Editing a minibinder against a glutamine amidotransferase-like domain

This site posed a problem of mixed chemistry. A β-strand offered backbone groups that needed hydrogen-bond partners, the helices beside it presented hydrophobic side chains, and the adjoining loops were dotted with serines. A binder had to cover the nonpolar surface without stranding the polar groups within it. The target was a type 1 glutamine amidotransferase-like domain-containing protein from Eubacteriales, possibly just one domain of it.

Target sequence: MVKLISHFSSVGSLIKEEIENKKVAFIPTASLREGYTGYVSSARKLFKKLGAIVTEIDISTEAYSTIQSVFEDADVIYFTGGNSFFLIDQLRKTGTDELLKKELAKGKLMIGESAGAIICAPSI

Starting binder, 85 residues: SADRRLVAAIEALVREAEAAGRPDAARRIQDIVDAIKARIAAGEPLPPGLEVYTHIPPSPDGRPTRYFRVHMEGDEAVVEELPPN

This is the structural model for those sequences.
Amino acid sequence: MVKLISHFSSVGSLIKEEIENKKVAFIPTASLREGYTGYVSSARKLFKKLGAIVTEIDISTEAYSTIQSVFEDADVIYFTGGNSFFLIDQLRKTGTDELLKKELAKGKLMIGESAGAIICAPSI
Amino acid sequence: SADRRLVAAIEALVREAEAAGRPDAARRIQDIVDAIKARIAAGEPLPPGLEVYTHIPPSPDGRPTRYFRVHMEGDEAVVEELPPN
């Protein structure tokens, strides 16, 4: 299941039932080279307010085995907005793109904020 | 095509945000449109059951925040306005 969200802190409560008491892999990688990142902190706060168990991981710096373990354990995989080209490059470079396809095929929920959402759409 | 109808439905929300005097919201919705168009142009299929959630914040004339879900039912795009949360 894939959900694209224009501004998570404003609309994320609409999917509270998908988030409450869930393990969320929170992926801020797209935002890490951006000047303004208030949308990242706001999204993190809302996940916690809604009762999610948040594990934050940057796929551009983390070891593949750790990324795999976090993704496999998560109920929800969330990608922040930011630089979609950088995120796509890092997903391909690290092999995380193939890992995402595998986890989506298991029925996991993937959420992308803004342009970050397009990479949650696997080539299935 | 179904993909074109989905894009058109989301683009209509961009225009609603512009008409409401909220270019900030229009830009956020346009980012989703642009990402979907890039996938289509690359020849990659959109995921089945894709949902889009967005909002138009209060307009300067005092209208309240409006919330939307966009999804496909068969080949038709459905725009559903949701109650405030």

All structures and changes in binding described here were predicted computationally, and none was checked by measurement.

In the starting model, the binder's first strand paired with the target strand, E51 and Y53 making backbone hydrogen bonds along target V2, L4 and S6. The binder's second helix, from R28 to R39, lay across target L4 to H7 and S114 to A121. On the other side, binder Y53, H55 and Y67 met the target helix carrying V11, L14 and I15. Each mutant was made from, and compared with, the best design up to that point, here called the parent sequence.

Mutant 1. With I29L, in the second helix, the binder was predicted to bind better. Isoleucine had only grazed target S6, whereas leucine packed against it, perhaps because its branch point lies farther from the backbone. Elsewhere, binder I32, R39 and A42 gained packing on target A117, C120 and P122 respectively, while A35 left target I118 and R39 lost its hydrogen bond to the target A121 backbone. The edit was carried forward.

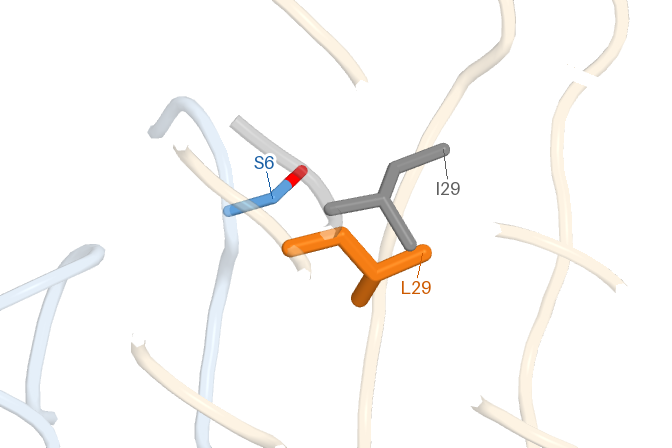
I29L beside target S6, with the old side chain in gray, the new one in orange and target residues in blue, as in all the close-ups. Throughout, dashed lines are the polar contacts of just the one model drawn; only those that persist from model to model count as bonds in the text.

Mutant 2. For R28E, in the same helix, the prediction was a setback. Arginine had packed on target S6 and H7, which the shorter glutamate hardly reached, and binder D31 lost its hold on target S114 and A115. Placing an acid near target E113 may have added to the cost. The parent sequence was kept.

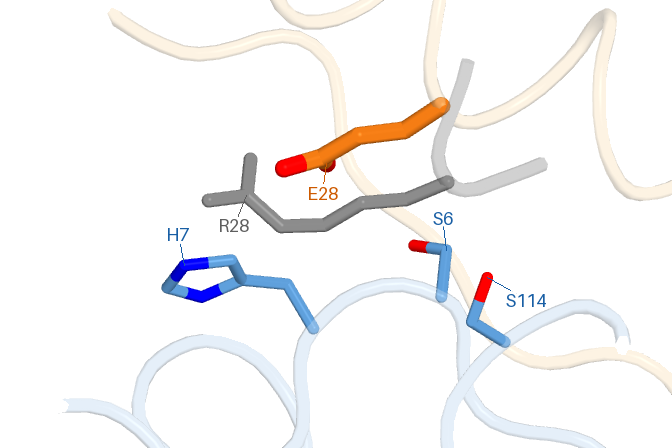
R28E with target S6, H7 and S114.

Mutant 3. Putting Y67Q into the parent sequence improved its modelled grip on the target. In the binder's second strand, glutamine packed on target V11 and L14 just as tyrosine had. Binder E44 lost a hydrogen bond to target S123, and N85 lost its packing on target S13, so the contacts did not explain the gain. This mutant became the parent sequence.

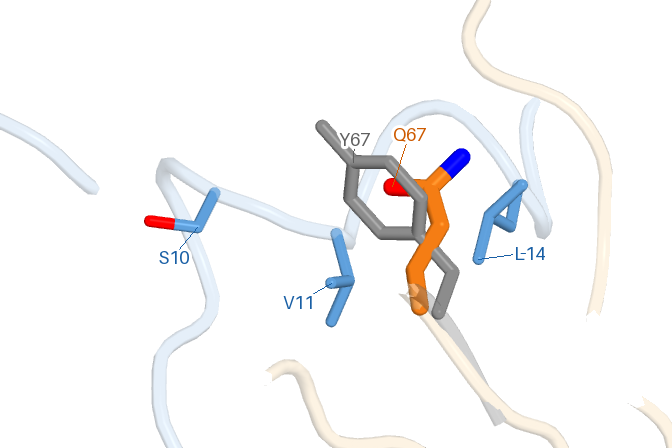
Y67Q with target S10, V11 and L14.

Mutant 4. When A35E was examined, the computed result was a loss relative to the parent sequence. The alanine, midway along the second helix, had rested on target A117. Glutamate also reached target I118 and hydrogen-bonded to target S84, but binder D31 lost its bond to the target A115 backbone. Holding a carboxylate against nonpolar side chains probably cost more than the new bond repaid, and the edit was dropped.

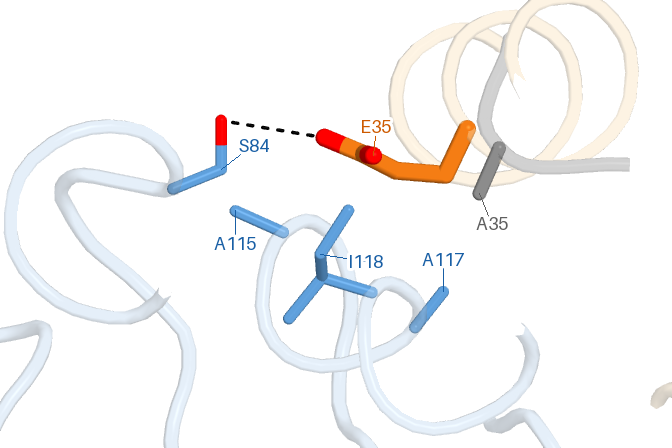
A35E with target S84, A115, A117 and I118.

Mutant 5. The R28L mutant was predicted to be about as good a binder as the parent sequence. Arginine here packed on target S6, H7 and S114, and leucine covered the same residues. This suggested that, in this background, hydrocarbon packing could do the job without a positive charge. With nothing gained, arginine stayed.

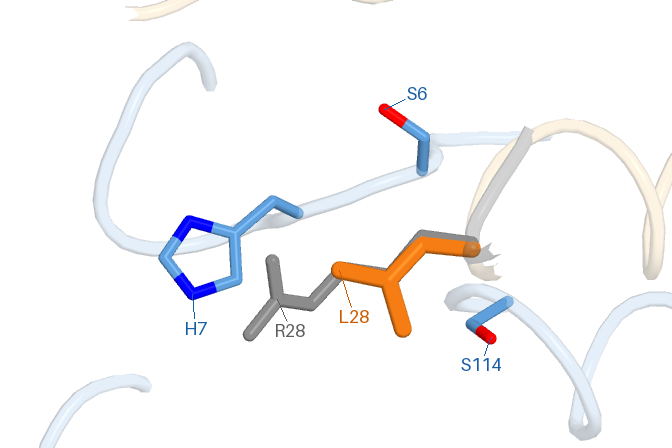
R28L with target S6, H7 and S114.

Mutant 6. The V52I edit was roughly neutral for predicted affinity. This first-strand residue lay between the binder's pairing residues, E51 and Y53, and both valine and isoleucine merely brushed target L4. Both suit a β-strand, and the extra methylene apparently found nothing to fill. The edit was not retained.

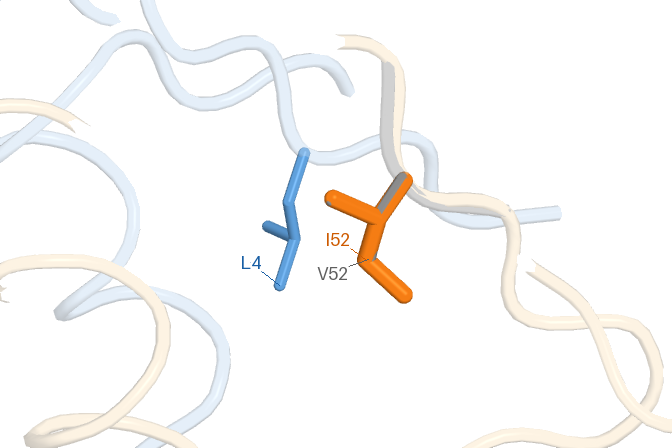
V52I beside target L4.

Mutant 7. Given L29I and H55Y together, the binder was expected to bind more tightly. Histidine, in the first strand, had packed on target S10 and V11. Tyrosine kept those contacts, added target H7 and made a backbone hydrogen bond to target S6, while the restored I29 only skimmed that serine. Binder T54 lost its bond to target S6, Y53 and Q67 came away from target K3 and L14 respectively, and E51 sat close to the like charge of target E18. The larger ring seemed the likelier source of the gain, since L29I undid an earlier improvement, but neither edit was tried alone on this parent sequence. Both were carried forward.

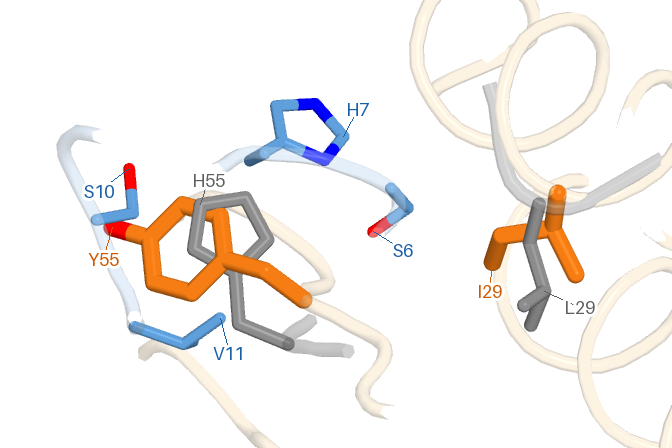
H55Y and L29I with target S6, H7, S10 and V11.

Mutant 8. For R28I with R39K, both in the second helix, the prediction was a large setback. In the new parent sequence, R28 made a salt bridge with target E113 and a hydrogen bond to the target S6 backbone. Isoleucine lost both, along with the packing on target S114 that leucine had preserved in the earlier background, and binder D31 lost contacts with target S114 and A115. K39 reproduced arginine's packing on target C120 and A121 and its bond to the C120 backbone. The contacts therefore pointed to position 28, though the edits were not separated. Neither was kept.

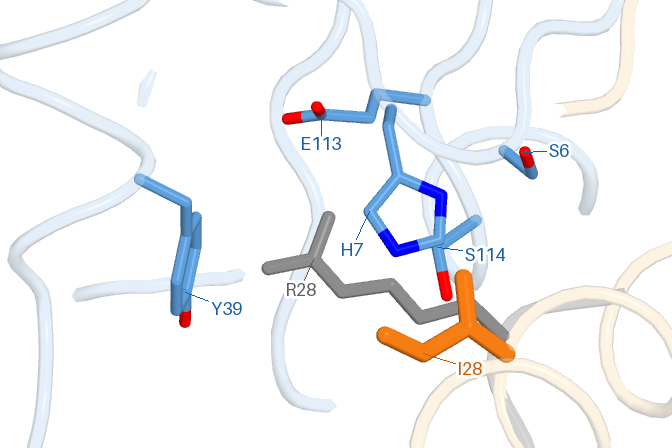
R28I with target S6, H7, Y39, E113 and S114.

Mutant 9. Introducing A25N loosened the predicted grip of the parent sequence. The alanine, early in the second helix, had scarcely met target H7, whereas asparagine packed on it and formed a hydrogen bond. Binder E44 and Y53 gained contacts too, so the interface gave no clear reason for the loss. Asparagine's poorer helix propensity was one possibility. Alanine was retained.

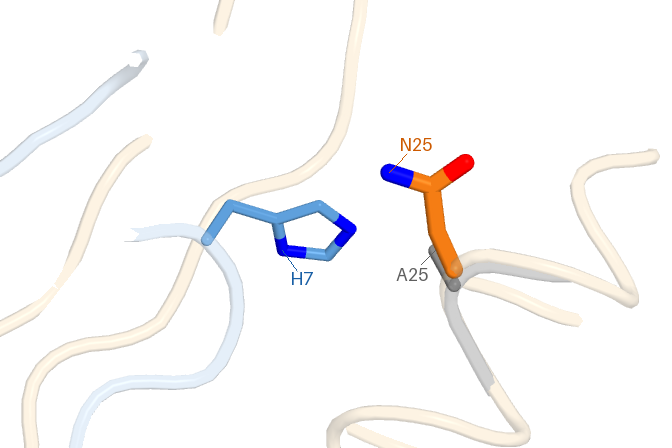
A25N beside target H7.

Mutant 10. The combination of L50Y and Y53R showed a large loss in computed binding. In the loop before the first strand, Y50 kept leucine's contact with target V2 but lost target L4. R53 preserved the backbone pairing, but gave up tyrosine's packing on target I5, L14 and I15 and brought a positive charge close to target K3. Binder D31 also lost its bond to target S114. An uncovered hydrophobic patch and charge repulsion were plausible causes, and both edits were discarded.

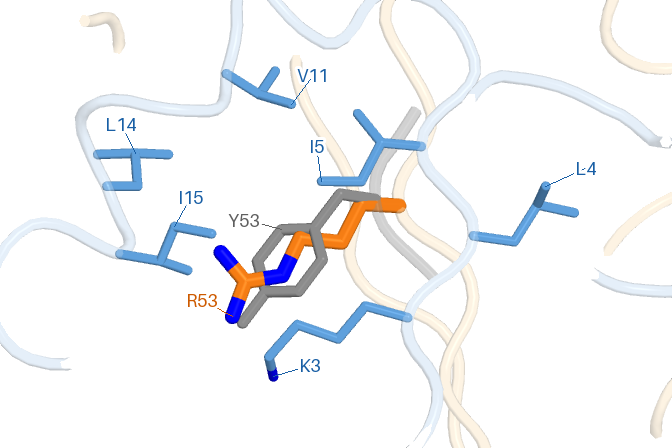
Y53R with target K3, L4, I5, V11, L14 and I15.

Mutant 11. The A38L mutant was modelled as binding about as well as the parent sequence. Alanine, late in the second helix, had made only glancing contact with target A121, and leucine did no more than graze that residue and target I118. The position seemed too peripheral for added hydrocarbon to matter, and it remained alanine.

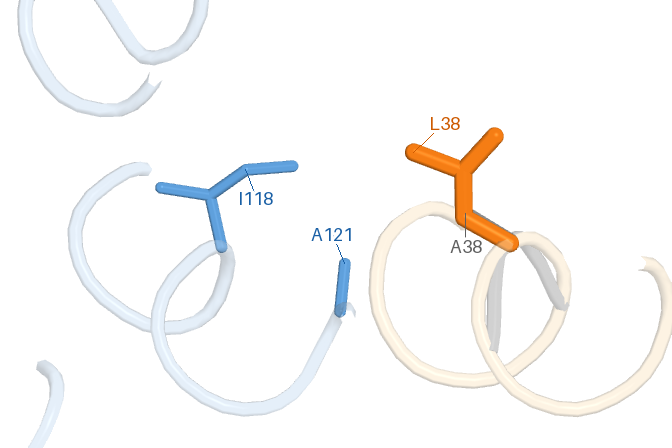
A38L with target I118 and A121.

Mutant 12. The L50Y edit on its own reduced predicted affinity. This time tyrosine kept leucine's packing on target V2 and L4 and also reached target C120, but binder P47 came off target V2. The ring may have crowded a corner that leucine and proline had shared. The loss was smaller than in mutant 10, implying that Y53R had added to the damage there. Leucine stayed.

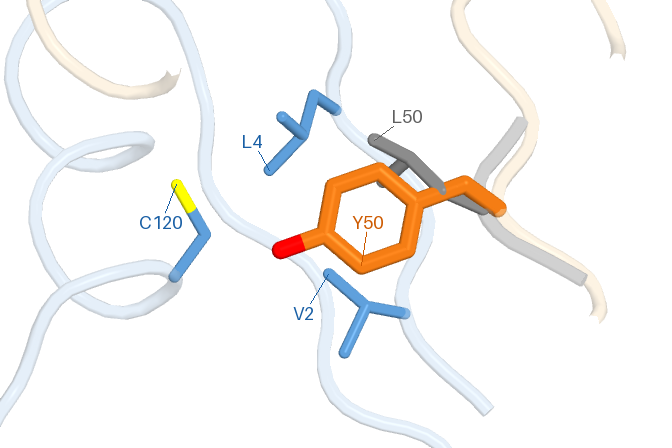
L50Y with target V2, L4 and C120.

Mutant 13. With I29S, the binder was predicted to bind less well. Serine, like isoleucine, hardly contacted target S6. Binder Y55 lost its backbone hydrogen bond to that residue, although E44, Y53 and Q67 picked up contacts. Since leucine and isoleucine had each served in improved designs, a sizeable nonpolar side chain here may have supported the binder's own fold. The edit was dropped.

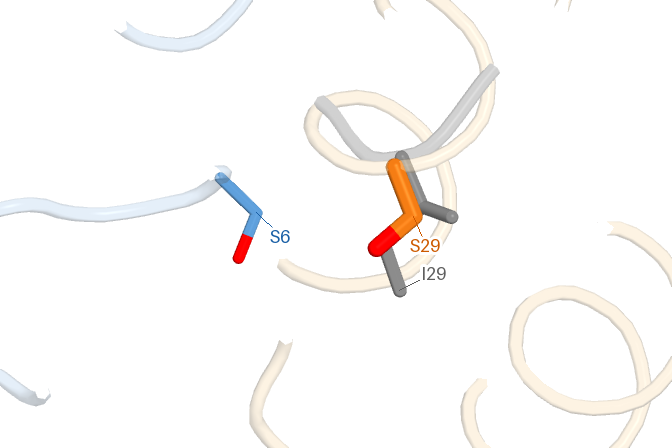
I29S beside target S6.

Mutant 14. For R28E, now tried on the parent sequence carrying Y55, the prediction was a large setback. Glutamate kept only the packing on target H7, losing arginine's contacts with target S6 and S114 and its salt bridge to target E113. An attraction had presumably become a repulsion. The penalty exceeded that in mutant 2, consistent with arginine doing more in this background, and it was retained.

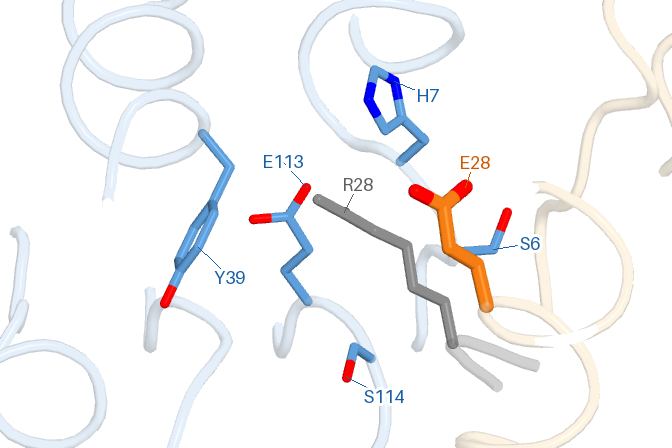
R28E with target S6, H7, Y39, E113 and S114.

Mutant 15. Placing A35W on the parent sequence weakened its computed hold on the target. Alanine had packed on target A117 and I118, and tryptophan spread further, onto target S84, I88, A121 and P122. However, binder D31 lost its bond to the target A115 backbone, and binder R39 exchanged its bond to the target C120 backbone for bonds to target A121 and I124. As with glutamate, a larger side chain seemed to disturb the seating of the helix. The edit was not kept.

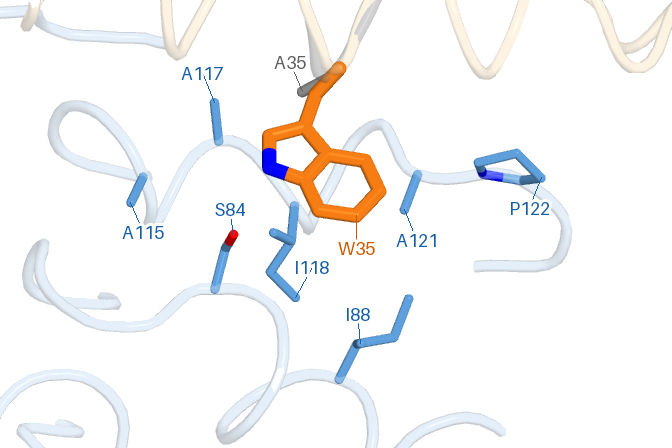
A35W with target S84, I88, A115, A117, I118, A121 and P122.

Mutant 16. When I32V and R39W were examined together, predicted binding fell below that of the parent sequence. Isoleucine had reached from the second helix to target L4, I5, S6 and A117, but the shorter valine met only L4. Tryptophan extended arginine's packing on target C120 and A121 to target P122, yet lost the hydrogen bond to the C120 backbone. Binder D31 again lost its bond to target A115. Either edit could have been responsible, and both were dropped.

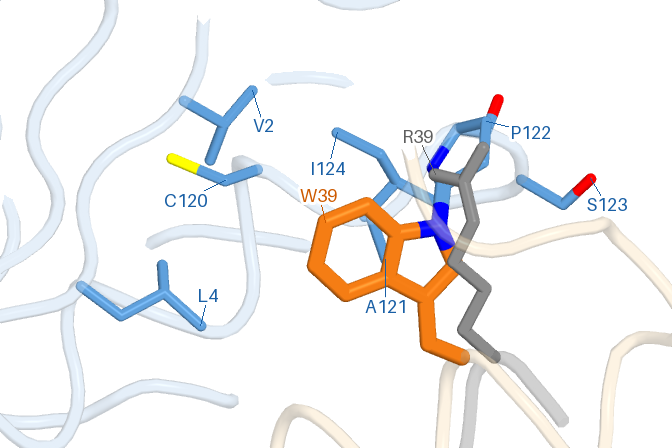
R39W with target V2, L4 and C120 through I124.

Mutant 17. The E44P mutant was predicted to bind much as the parent sequence did. Glutamate, in the loop after the second helix, had packed on target S123, which proline barely reached. That contact at the rim appeared to be worth little, and the loop seemed to tolerate the constrained backbone. The parent sequence was unchanged.

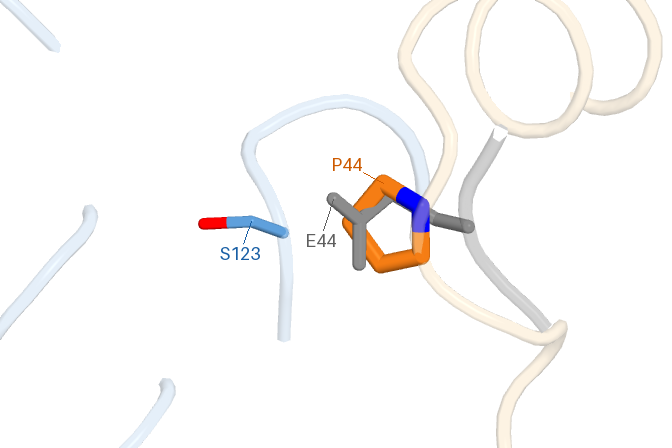
E44P beside target S123.

Mutant 18. The paired edits Y53F and Q67Y sharply reduced predicted affinity. Phenylalanine kept the strand pairing and the packing on target I5 and I15 but lost target L14, which Y67 now touched in addition to target V11. Binder T54 and Y55 gained contacts with target S6 and S10 respectively. The direction agreed with the preference for glutamine in mutant 3, but the contacts did not account for so large a loss, and the part played by the missing hydroxyl at 53 was unresolved. Neither edit was kept.

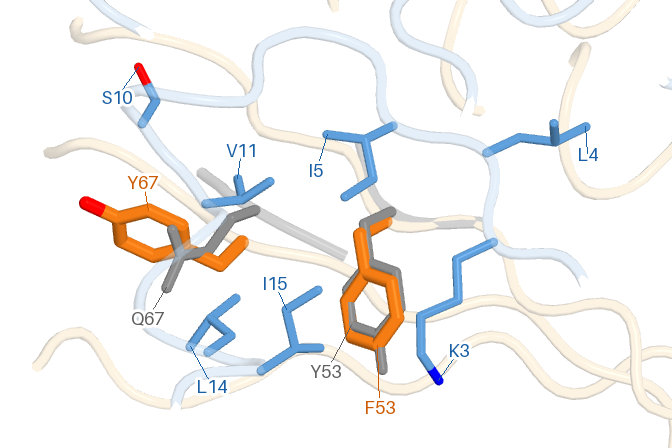
Y53F and Q67Y with target K3, L4, I5, S10, V11, L14 and I15.

Mutant 19. With I36R, the binder was expected to bind far more weakly. Isoleucine in the second helix had packed on target L4, and arginine still did, but binder D31 lost its bond to the target A115 backbone. The likely cost was a charged group lodged in the hydrophobic middle of the interface, with no partner to offset the loss of water. Isoleucine was retained.

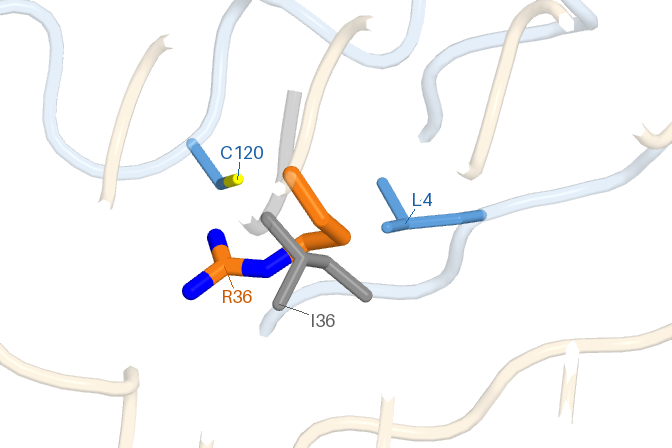
I36R with target L4 and C120.

The best design overall was mutant 7. Because position 29 had returned to isoleucine, it differed from the start only by H55Y and Y67Q. It was predicted to bind far better than the starting binder, and its interface was modelled with confidence.

Final sequence: SADRRLVAAIEALVREAEAAGRPDAARRIQDIVDAIKARIAAGEPLPPGLEVYTYIPPSPDGRPTRQFRVHMEGDEAVVEELPPN

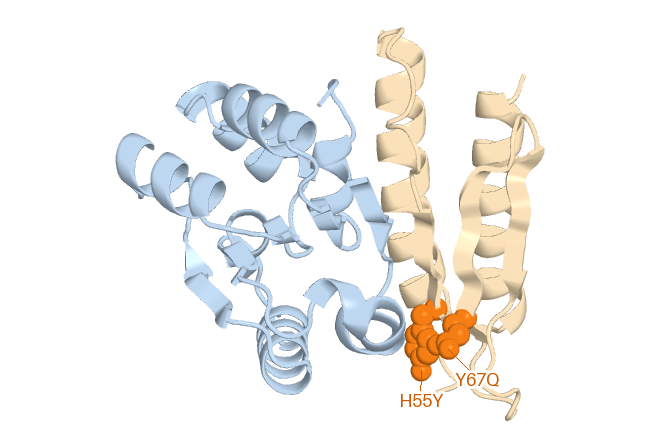
The whole final complex, with the target in pale blue, the binder in pale orange and the side chains that differ from the start as orange spheres.

Taken together, the predictions favored a binder that paired with the target strand through the backbone of E51 and Y53 and covered target L4 with aliphatic side chains at 32, 36 and 50. Against the neighboring target helix, they favored tyrosine at 53 over target L14 and I15, glutamine rather than tyrosine at 67, and probably tyrosine at 55 beside target H7, S10 and V11.

Along the binder's second helix, the models favored arginine at 28 facing target E113, although leucine had matched it in an earlier background. They also favored a nonpolar residue at 29, alanine at 25 and 35, and a side chain at 39 able to donate a hydrogen bond to the target C120 backbone, though that position was never edited alone. Binder D31 was not edited at all, but its bonds to target S114 or A115 were lost in many of the poorer mutants. Positions 38, 44 and 52 were indifferent to the edits tried.

The predictions argued against an acid at 28, charge at 36, arginine at 53, and added bulk at 35 or 50. Extra contacts alone were a poor guide, since several side chains touched more of the target and still lowered the predicted affinity.